Q: How does a binder grip a site made largely of loops, where greasy methionine, leucine and isoleucine side chains lie among charges and backbone groups that need hydrogen bonds? The target is a FeS cluster biogenesis domain-containing protein from Listeria: MRIEVSKEAAEKILNKKPDGAKLILNLNDGAGKFSDLAGSCSLDLAFDLVFVDSDEDLHEYTAEVDSDIGTFYMKPYSLDYLDQENHLRVSSMGMLVLSGTYSGIISGNVPVKDKTTMTKH

The starting design is a 93-residue minibinder: GVQAEVERSKDGAYLVSIATKDKNLHRVLKKIFPNPSEEDGTFFYAVRVRSLDEFYEAFARAVRKGLAELGDPALAEEAIEALRRAIEEFRHQ

This is the structural model for those sequences.
């Protein structure tokens, strides 16, 4: 299982990532009422990309997925939503988009969150 | 301003994306869209839907209601028009 990261997506992520931070691709388990707007037609999964300190306790994030920018740590059960080949790209509006080769778009907006202590502004 | 875009997903669904700097529109949209975000004062939304027509009608109802309650019905019409244009541009490619 792999995540291919486009050049543009890699630049966007790495420009924000503190050196030495680990990358978590986190299924942000939102409860089911996110899309009353679209009724049964809305199927987006809430993934976000979280930077954490290298010594952070990752006991919930034991799955490891290889990528062009290093290891993505994930909750093991959240792998069920990925394909064997997946992609991170930047949309024309500048959002990170996660997709699978067969599944199509998995998450249409993957926010980046910094939960490290290394660099604070 | 309100920006909207439509893209087809490989599985046949559609990705609808919206960006705005307007805080009143954000108050309405953050309750409707999954996983909203903010970067440099701009709010971002995306959702995968099966039907653009059904989504358009539901979106129009939600923003009209929400922005009328906030005293900004003109912004609702601006947002609806942005989505309508994005759907038309998508269909004519």
């Amino acid at each position: 299982m792999r995540i291919e990261v486009s050049k543009e997506a890699a630049e966007k992520i790495l420009n924000k990532k503190p050196d030495g931070a680990k990358l978590i691709l986190n299924l942000n388990d939102g409860a089911g009422k996110f899309s009353d707007l679209a009724g049964s037609c809305s199927l987006d999964l809430a993934f976000d990309l979280v930077f954490v300190d290298s010594d952070e306790d990752l006991h919930e994030y034991t799955a490891e997925v290889d990528s062009d920018i290093g290891t993505f740590y994930m909750k093991p059960y959240s792998l069920d939503y990925l394909d064997q080949e997946n992609h991170l790209r930047v949309s024309s509006m500048g959002m990170l988009v996660l997709s699978g080769t067969y599944s199509g778009i998995i998450s249409g907006n993957v926010p980046v969150k910094d939960k490290t202590t290394m660099t604070k502004h | 301003g309100v920006q909207a875009e439509v893209e087809r997903s490989k599985d046949g669904a559609y990705l609808v994306s919206i960006a705005t700097k307007d805080k009143n529109l954000h108050r309405v949209l953050k309750k409707i869209f999954p996983n909203p975000s903010e970067e440099d004062g701009t709010f971002f939304y995306a959702v995968r839907v099966r039907s653009l027509d059904e989504f358009y009608e539901a979106f129009a109802r939600a923003v009209r209601k929400g922005l009328a309650e906030l005293g900004d019905p003109a912004l609702a019409e601006e947002a609806i028009e942005a989505l309508r244009r994005a759907i038309e541009e998508f269909r004519h490619q």

A: It has to cover the nonpolar patches without stranding the polar groups. None of these binders has been made or assayed, so every structure and binding effect is a prediction. Each mutant is compared with the working design, the best one up to that point.

Q: What does E5Y/P36H do to the binder?

A: Glu5, on strand 1, hydrogen-bonds to target Ser92 and lies against Met93, while loop residue Pro36 grazes target Asn109. The mutant is predicted to bind far worse. It has no reliable placement on the target, so contacts cannot show which replacement is responsible.

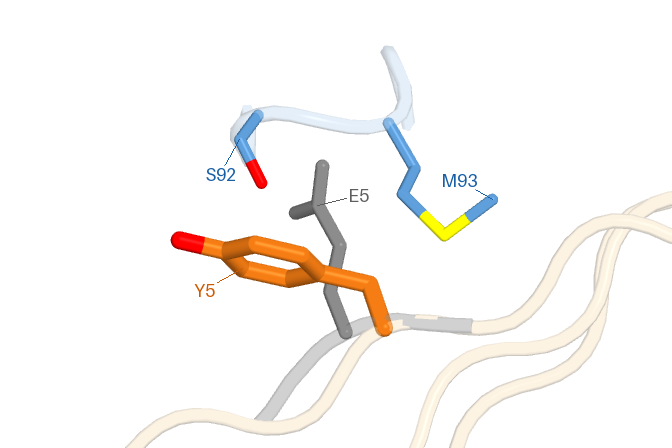
E5Y beside target Ser92 and Met93, with the old side chain gray, the new one orange and target residues blue. These views use one predicted model apiece and draw its polar contacts as dashes; the text goes by what most predictions agree on, which may be fewer bonds.

Q: And E5K/V47L?

A: This changes Glu5 along with Val47, on strand 4, which brushes target Ser42 and Asp44. The result is a poorer predicted binder. Lys5 still meets target Met93 and Leu47 rests on Ser42, but hydrogen bonds to target Ser92 and, from binder Ser9, to Ile105 disappear, which may explain the cost.

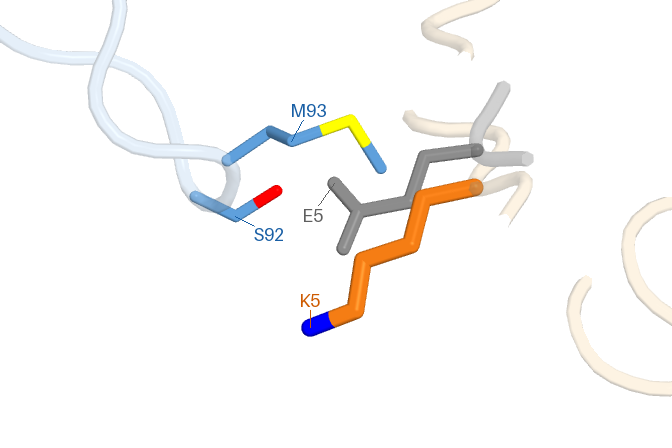
E5K near target Ser92 and Met93.

Q: What about L15T/N35L?

A: Leu15, on strand 2, covers target Ile105 and Gly108. Loop residue Asn35 hydrogen-bonds to the target backbone at Phe47 and Asn109 and touches Ala46 and Pro111. The pair is predicted to be strongly deleterious. No dependable complex emerges, perhaps because leucine cannot supply the amide's bonds and threonine offers less nonpolar surface.

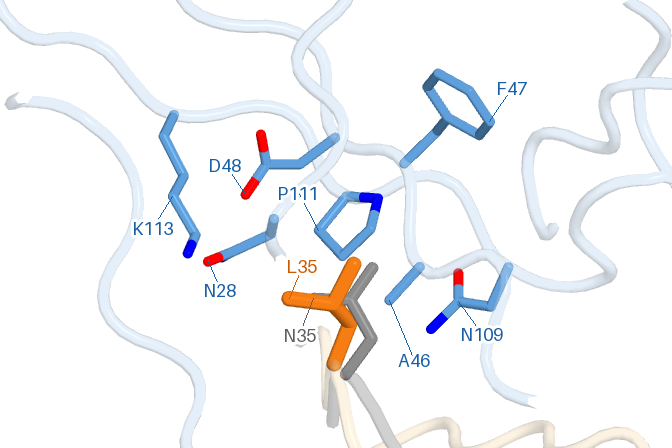
N35L among target Ala46, Phe47, Asn109 and Pro111.

Q: How does S37Y/A58E fare?

A: Ser37, on strand 3, hydrogen-bonds to target Asn109 and contacts Pro111; Ala58, on helix 2, meets target Leu37. This is expected to be a much weaker binder. Tyr37 keeps only the proline contact, and Glu58 finds no stable partner. Both the lost bond and a charge beside leucine could hurt.

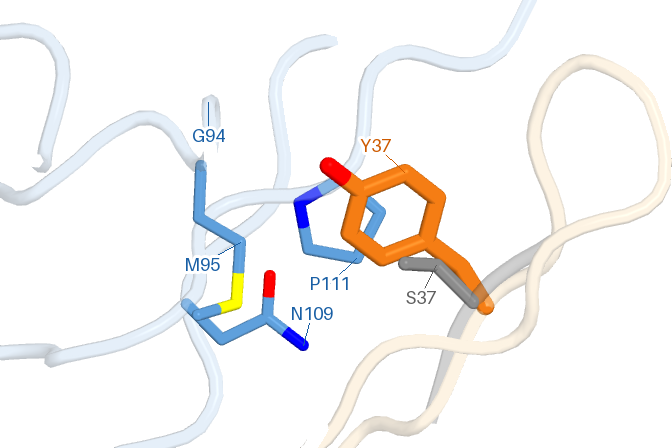
S37Y with target Asn109 and Pro111.

Q: What happens with F44L/A46K?

A: Both strand 4 residues lie against target Met95, and Ala46 also meets target Gly108. The mutant is predicted to bind much worse. Its placement is uncertain, though a long, charged lysine plausibly fits badly where a methyl group sits.

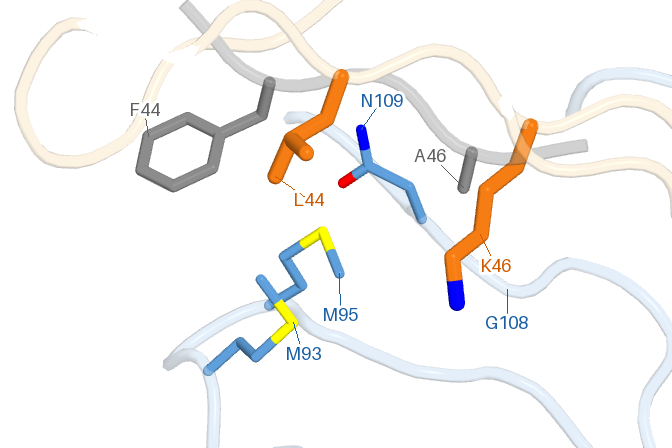
F44L/A46K facing target Met95 and Gly108.

Q: And R50I/F59P?

A: Loop residue Arg50 skims target Cys41 and Leu43, and Phe59, on helix 2, skims target Leu37. This is a far poorer predicted binder. Neither new residue holds a contact, although binder Phe44 gains target Met93. Proline may disrupt the helix.

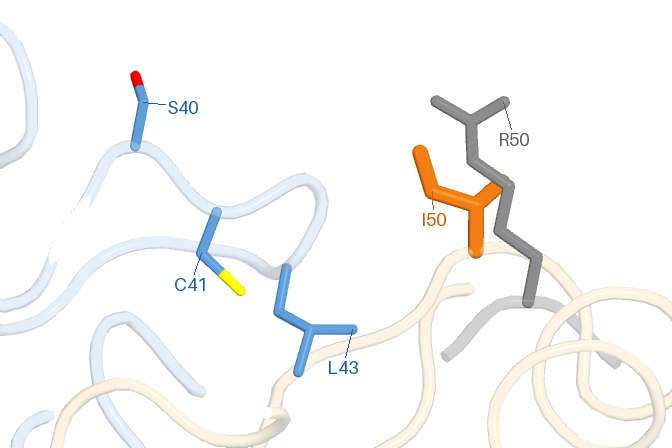
R50I near target Ser40, Cys41 and Leu43.

Q: What of S17A/F59Y?

A: Ser17, on strand 2, only just reaches target Met93 and Met95, as Phe59 does target Leu37. The pair is predicted to be neutral and is not kept. Ala17 retains the light contacts and Tyr59 has no lasting one, suggesting that little is at stake in either hydroxyl.

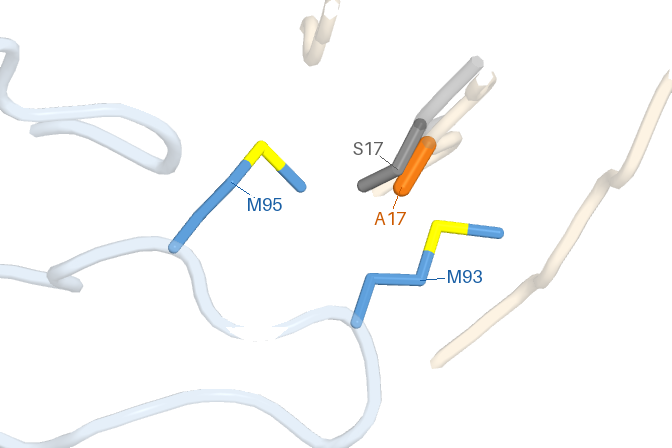
S17A beside target Met93 and Met95.

Q: What does A4M/R48K do?

A: Ala4, on strand 1, grazes target Met93. Arg48, on strand 4, hydrogen-bonds to target Leu43, Asp44 and Ile105 and leans on the last. The mutant is predicted to bind better and becomes the working design. Met4 remains peripheral. Lys48 bonds to the same three residues, now pairing backbone to backbone with Leu43, and nestles against them all, while binder Asp11 gains target Ser103. Lysine's closer fit is a likely reason, but Met4 may contribute.

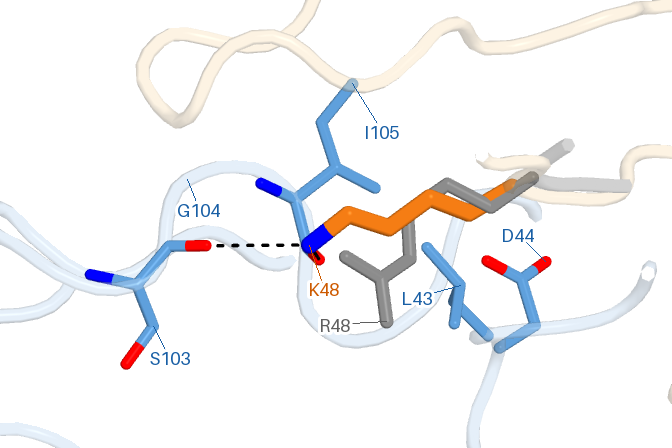
R48K among target Leu43, Asp44 and Ile105.

Q: From there, what about S17G/V49S?

A: Ser17 now rests on target Met93, and Val49, on strand 4, on target Cys41. A much weaker binder is expected. Gly17 makes only glancing contacts, Ser49 makes no steady one, and Lys48 loses its backbone bond to target Asp44. Both replacements may loosen the binder's sheet.

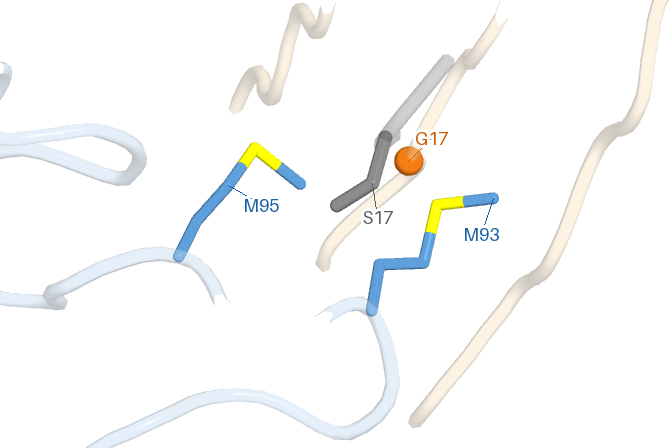
S17G beside target Met93 and Met95.

Q: And I32P/K48R?

A: Ile32, on helix 1, contacts target Phe34 and Leu37, while Lys48 spans target Leu43, Asp44 and Ile105. The combination is predicted to be deleterious. Pro32 loses its hold, and Arg48 keeps only target Ile105. A distorted helix, the returning arginine or both could be responsible.

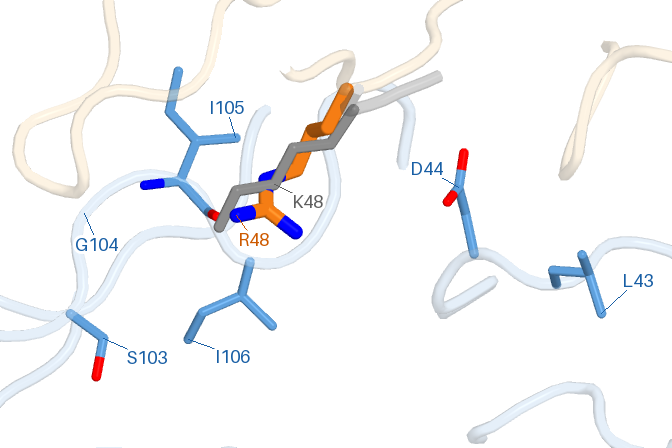
K48R with target Leu43, Asp44 and Ile105.

Q: How does D11A/E39I turn out?

A: Loop residue Asp11 touches target Ser103, and Glu39, on strand 3, forms salt bridges with target Lys12 and Lys16. The mutant is predicted to bind far worse. Ala11 disengages and Ile39 merely brushes target Gly94. New packing elsewhere apparently cannot repay the lost charge pairs.

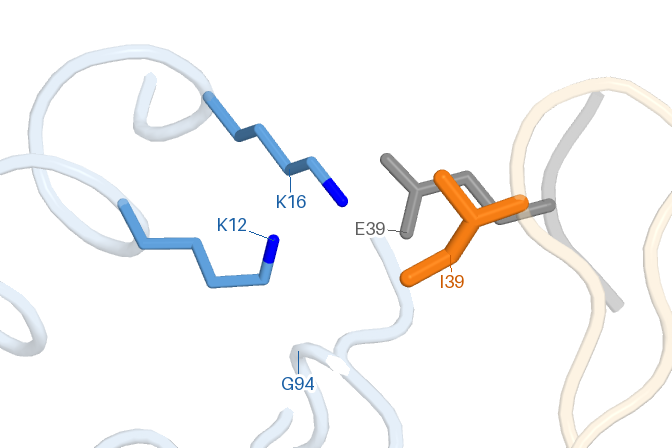
E39I near target Lys12, Lys16 and Gly94.

Q: What about E5V/A58I?

A: Glu5 engages target Ser92 and Met93, while Ala58 now lightly touches target Leu37 and Ala38. This is predicted to bind about equally well, so the working design stays. Val5 keeps only the methionine contact, and Ile58 reaches target Ala38 and Cys41. Added packing may offset the missing hydrogen bond.

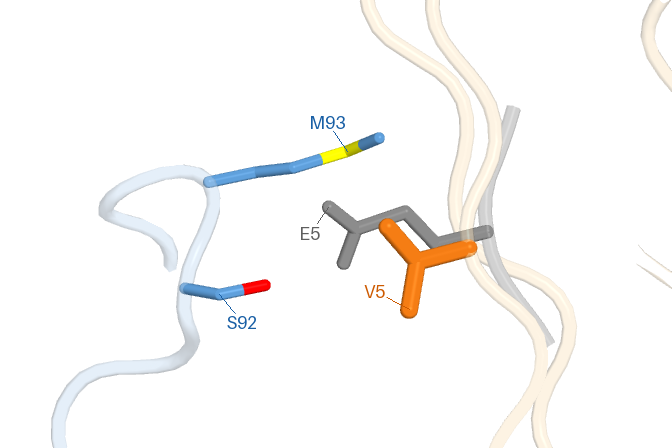
E5V beside target Ser92 and Met93.

Q: And A19D/S37A?

A: Ala19, on strand 2, grazes target Met93, and Ser37 bonds to target Asn109 beside Pro111. The result is a much poorer predicted binder. Ala37 keeps the proline contact but not the bond, and Asp19 presses a charge against the methionine. Either could be costly.

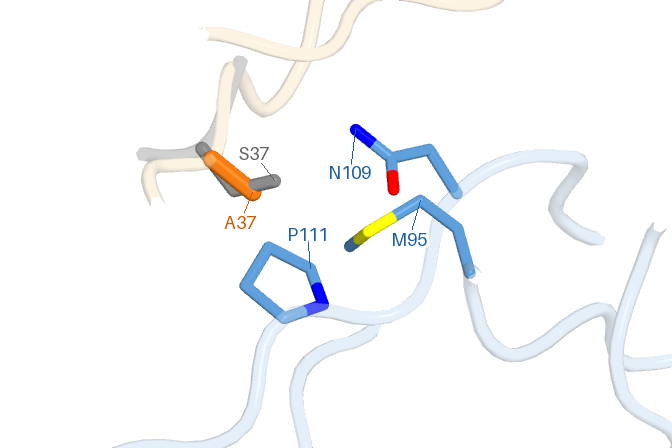
S37A with target Met95, Asn109 and Pro111.

Q: What comes of E5A/R50K?

A: Glu5 has its usual partners, target Ser92 and Met93, and Arg50 now leans on target Leu43. The pair is predicted to be neutral and is left behind. Ala5 hardly reaches the target, while Lys50 forms a backbone-to-backbone bond with target Cys41, possibly an even trade.

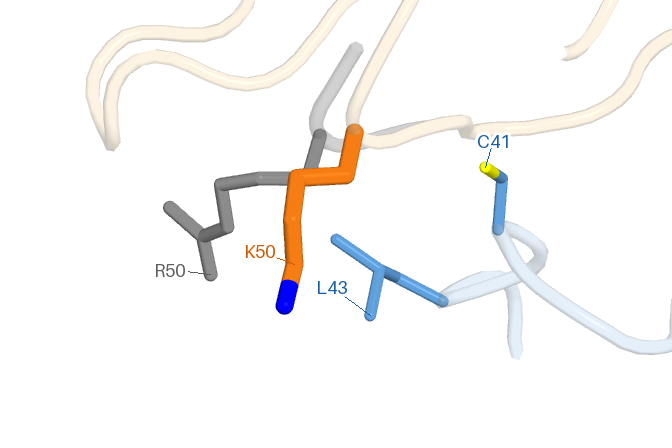
R50K near target Cys41 and Leu43.

Q: How about E7W/S17Y?

A: Glu7, on strand 1, forms a salt bridge with target Arg89, and Ser17 meets target Met93. This is expected to be a far weaker binder. Tyr17 spreads over target Ser91, Met93 and Met95, but Trp7 gives up the bridge, Glu39 loses target Lys16, and Lys48 loses its bond to target Asp44. The bulky rings may wedge the surfaces apart.

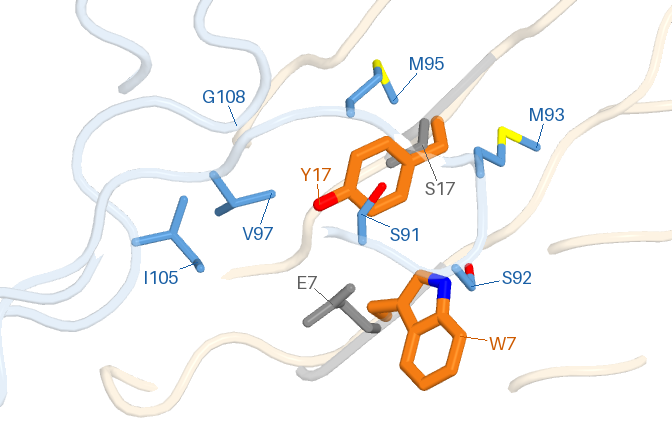
E7W/S17Y facing target Ser91, Ser92, Met93 and Met95.

Q: What does P34Q/V47I do?

A: Loop residue Pro34 sits against target Asp44, and Val47 against target Ser42. The mutant is expected to be a stronger binder and becomes the working design. Gln34 hydrogen-bonds to the target backbone at Asp44 and touches Ala46, Ile47 keeps target Ser42, and Phe44 gains target Met93. The new bond and a fuller strand side chain may both help.

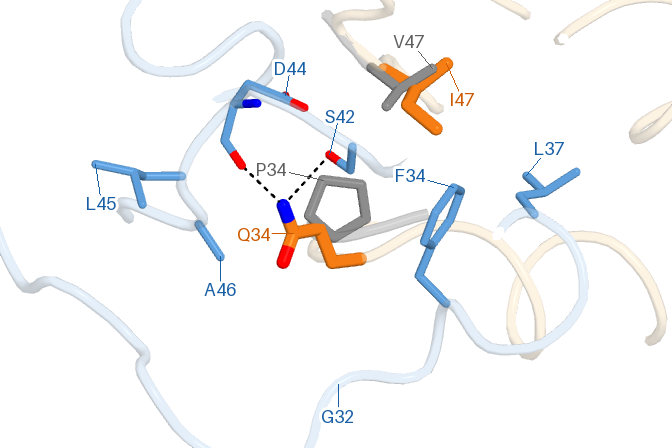
P34Q/V47I alongside target Ser42, Asp44 and Ala46.

Q: And F44M/K48R?

A: Phe44 covers target Met93 and Met95, and Lys48 still holds target Leu43, Asp44 and Ile105. The pair is predicted to be strongly deleterious. Met44 retains only target Met95. Arg48 bonds to all three partners but lacks the backbone pairing with Leu43, and binder Gln34 loses its bond. Both replacements probably fit less snugly.

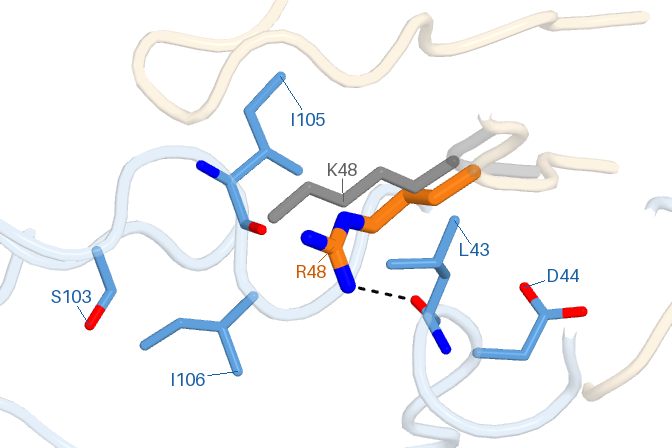
K48R among target Leu43, Asp44 and Ile105.

Q: What about E39D/F44I?

A: Glu39 pairs with target Lys12 and Lys16, and Phe44 lies over the two target methionines. The mutant is predicted to bind much worse. Asp39 reaches only target Lys12, presumably because it is shorter. Ile44 keeps both methionines and adds a backbone bond to target Asn109, but binder Asn35 and Lys48 each lose a hydrogen bond, suggesting a shifted fit.

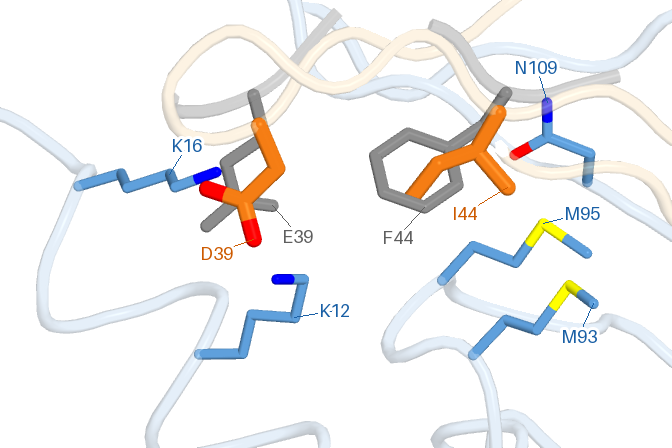
E39D/F44I with target Lys12, Lys16, Met93, Met95 and Asn109.

Q: How does K31L/R50A fare?

A: Lys31, on helix 1, skims target Lys33 and Phe34, and Arg50 rests on target Leu43. It is a comparable predicted binder and is not adopted. Leu31 brushes target Phe34 and Ser35, and Ala50 scarcely reaches the leucine, so both side chains seem peripheral.

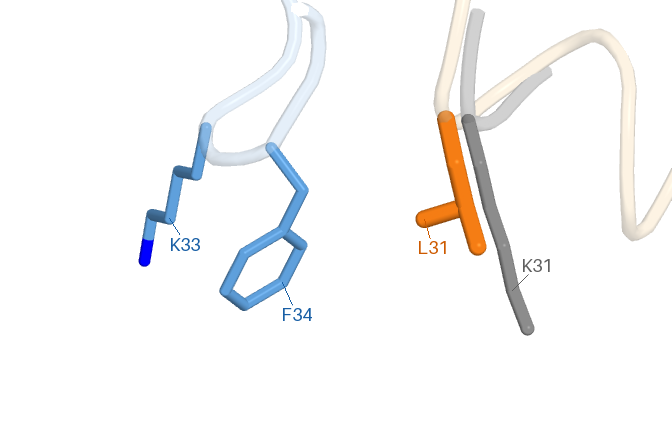
K31L near target Lys33 and Phe34.

Q: Which design is best overall?

A: The one carrying A4M/P34Q/V47I/R48K, which is predicted to bind far better than the start, with a confidently modelled interface. Its sequence is: GVQMEVERSKDGAYLVSIATKDKNLHRVLKKIFQNPSEEDGTFFYAIKVRSLDEFYEAFARAVRKGLAELGDPALAEEAIEALRRAIEEFRHQ

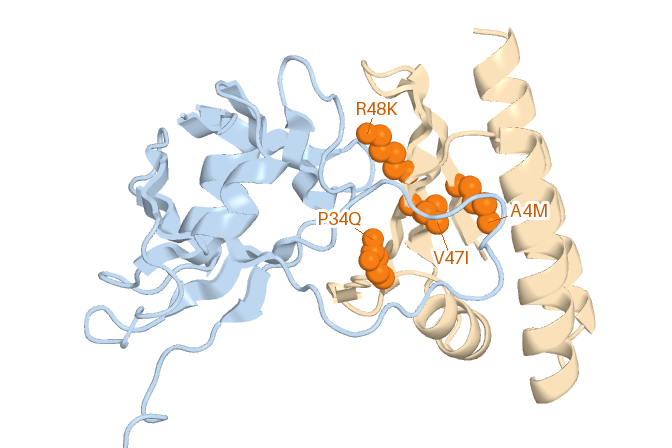
The final complex, with the target pale blue, the binder pale orange and side chains that differ from the start as orange spheres.

Q: So what does this target want from a binder?

A: The predictions favor a sheet that combines nonpolar packing with well-placed polar groups. Binder Phe44 covers target Met93 and Met95, while Leu15 and a small Ala46 fit against target Gly108. Binder Gln34, Asn35 and Lys48 hydrogen-bond to the target's backbone, Ser37 bonds to target Asn109, and Ile47 rests on target Ser42. Glutamates at binder positions 7 and 39 reach target Arg89 and the Lys12 and Lys16 pair, respectively. Binder positions 5, 31 and 50 accept some changes.

The predictions disfavor removing or shortening those glutamates, losing the polar groups at 35 and 37, putting charges against nonpolar patches, and placing proline in helices. At position 17, serine or alanine appears preferable to glycine or tyrosine. Because every mutant carries two replacements, these preferences for single positions remain inferences.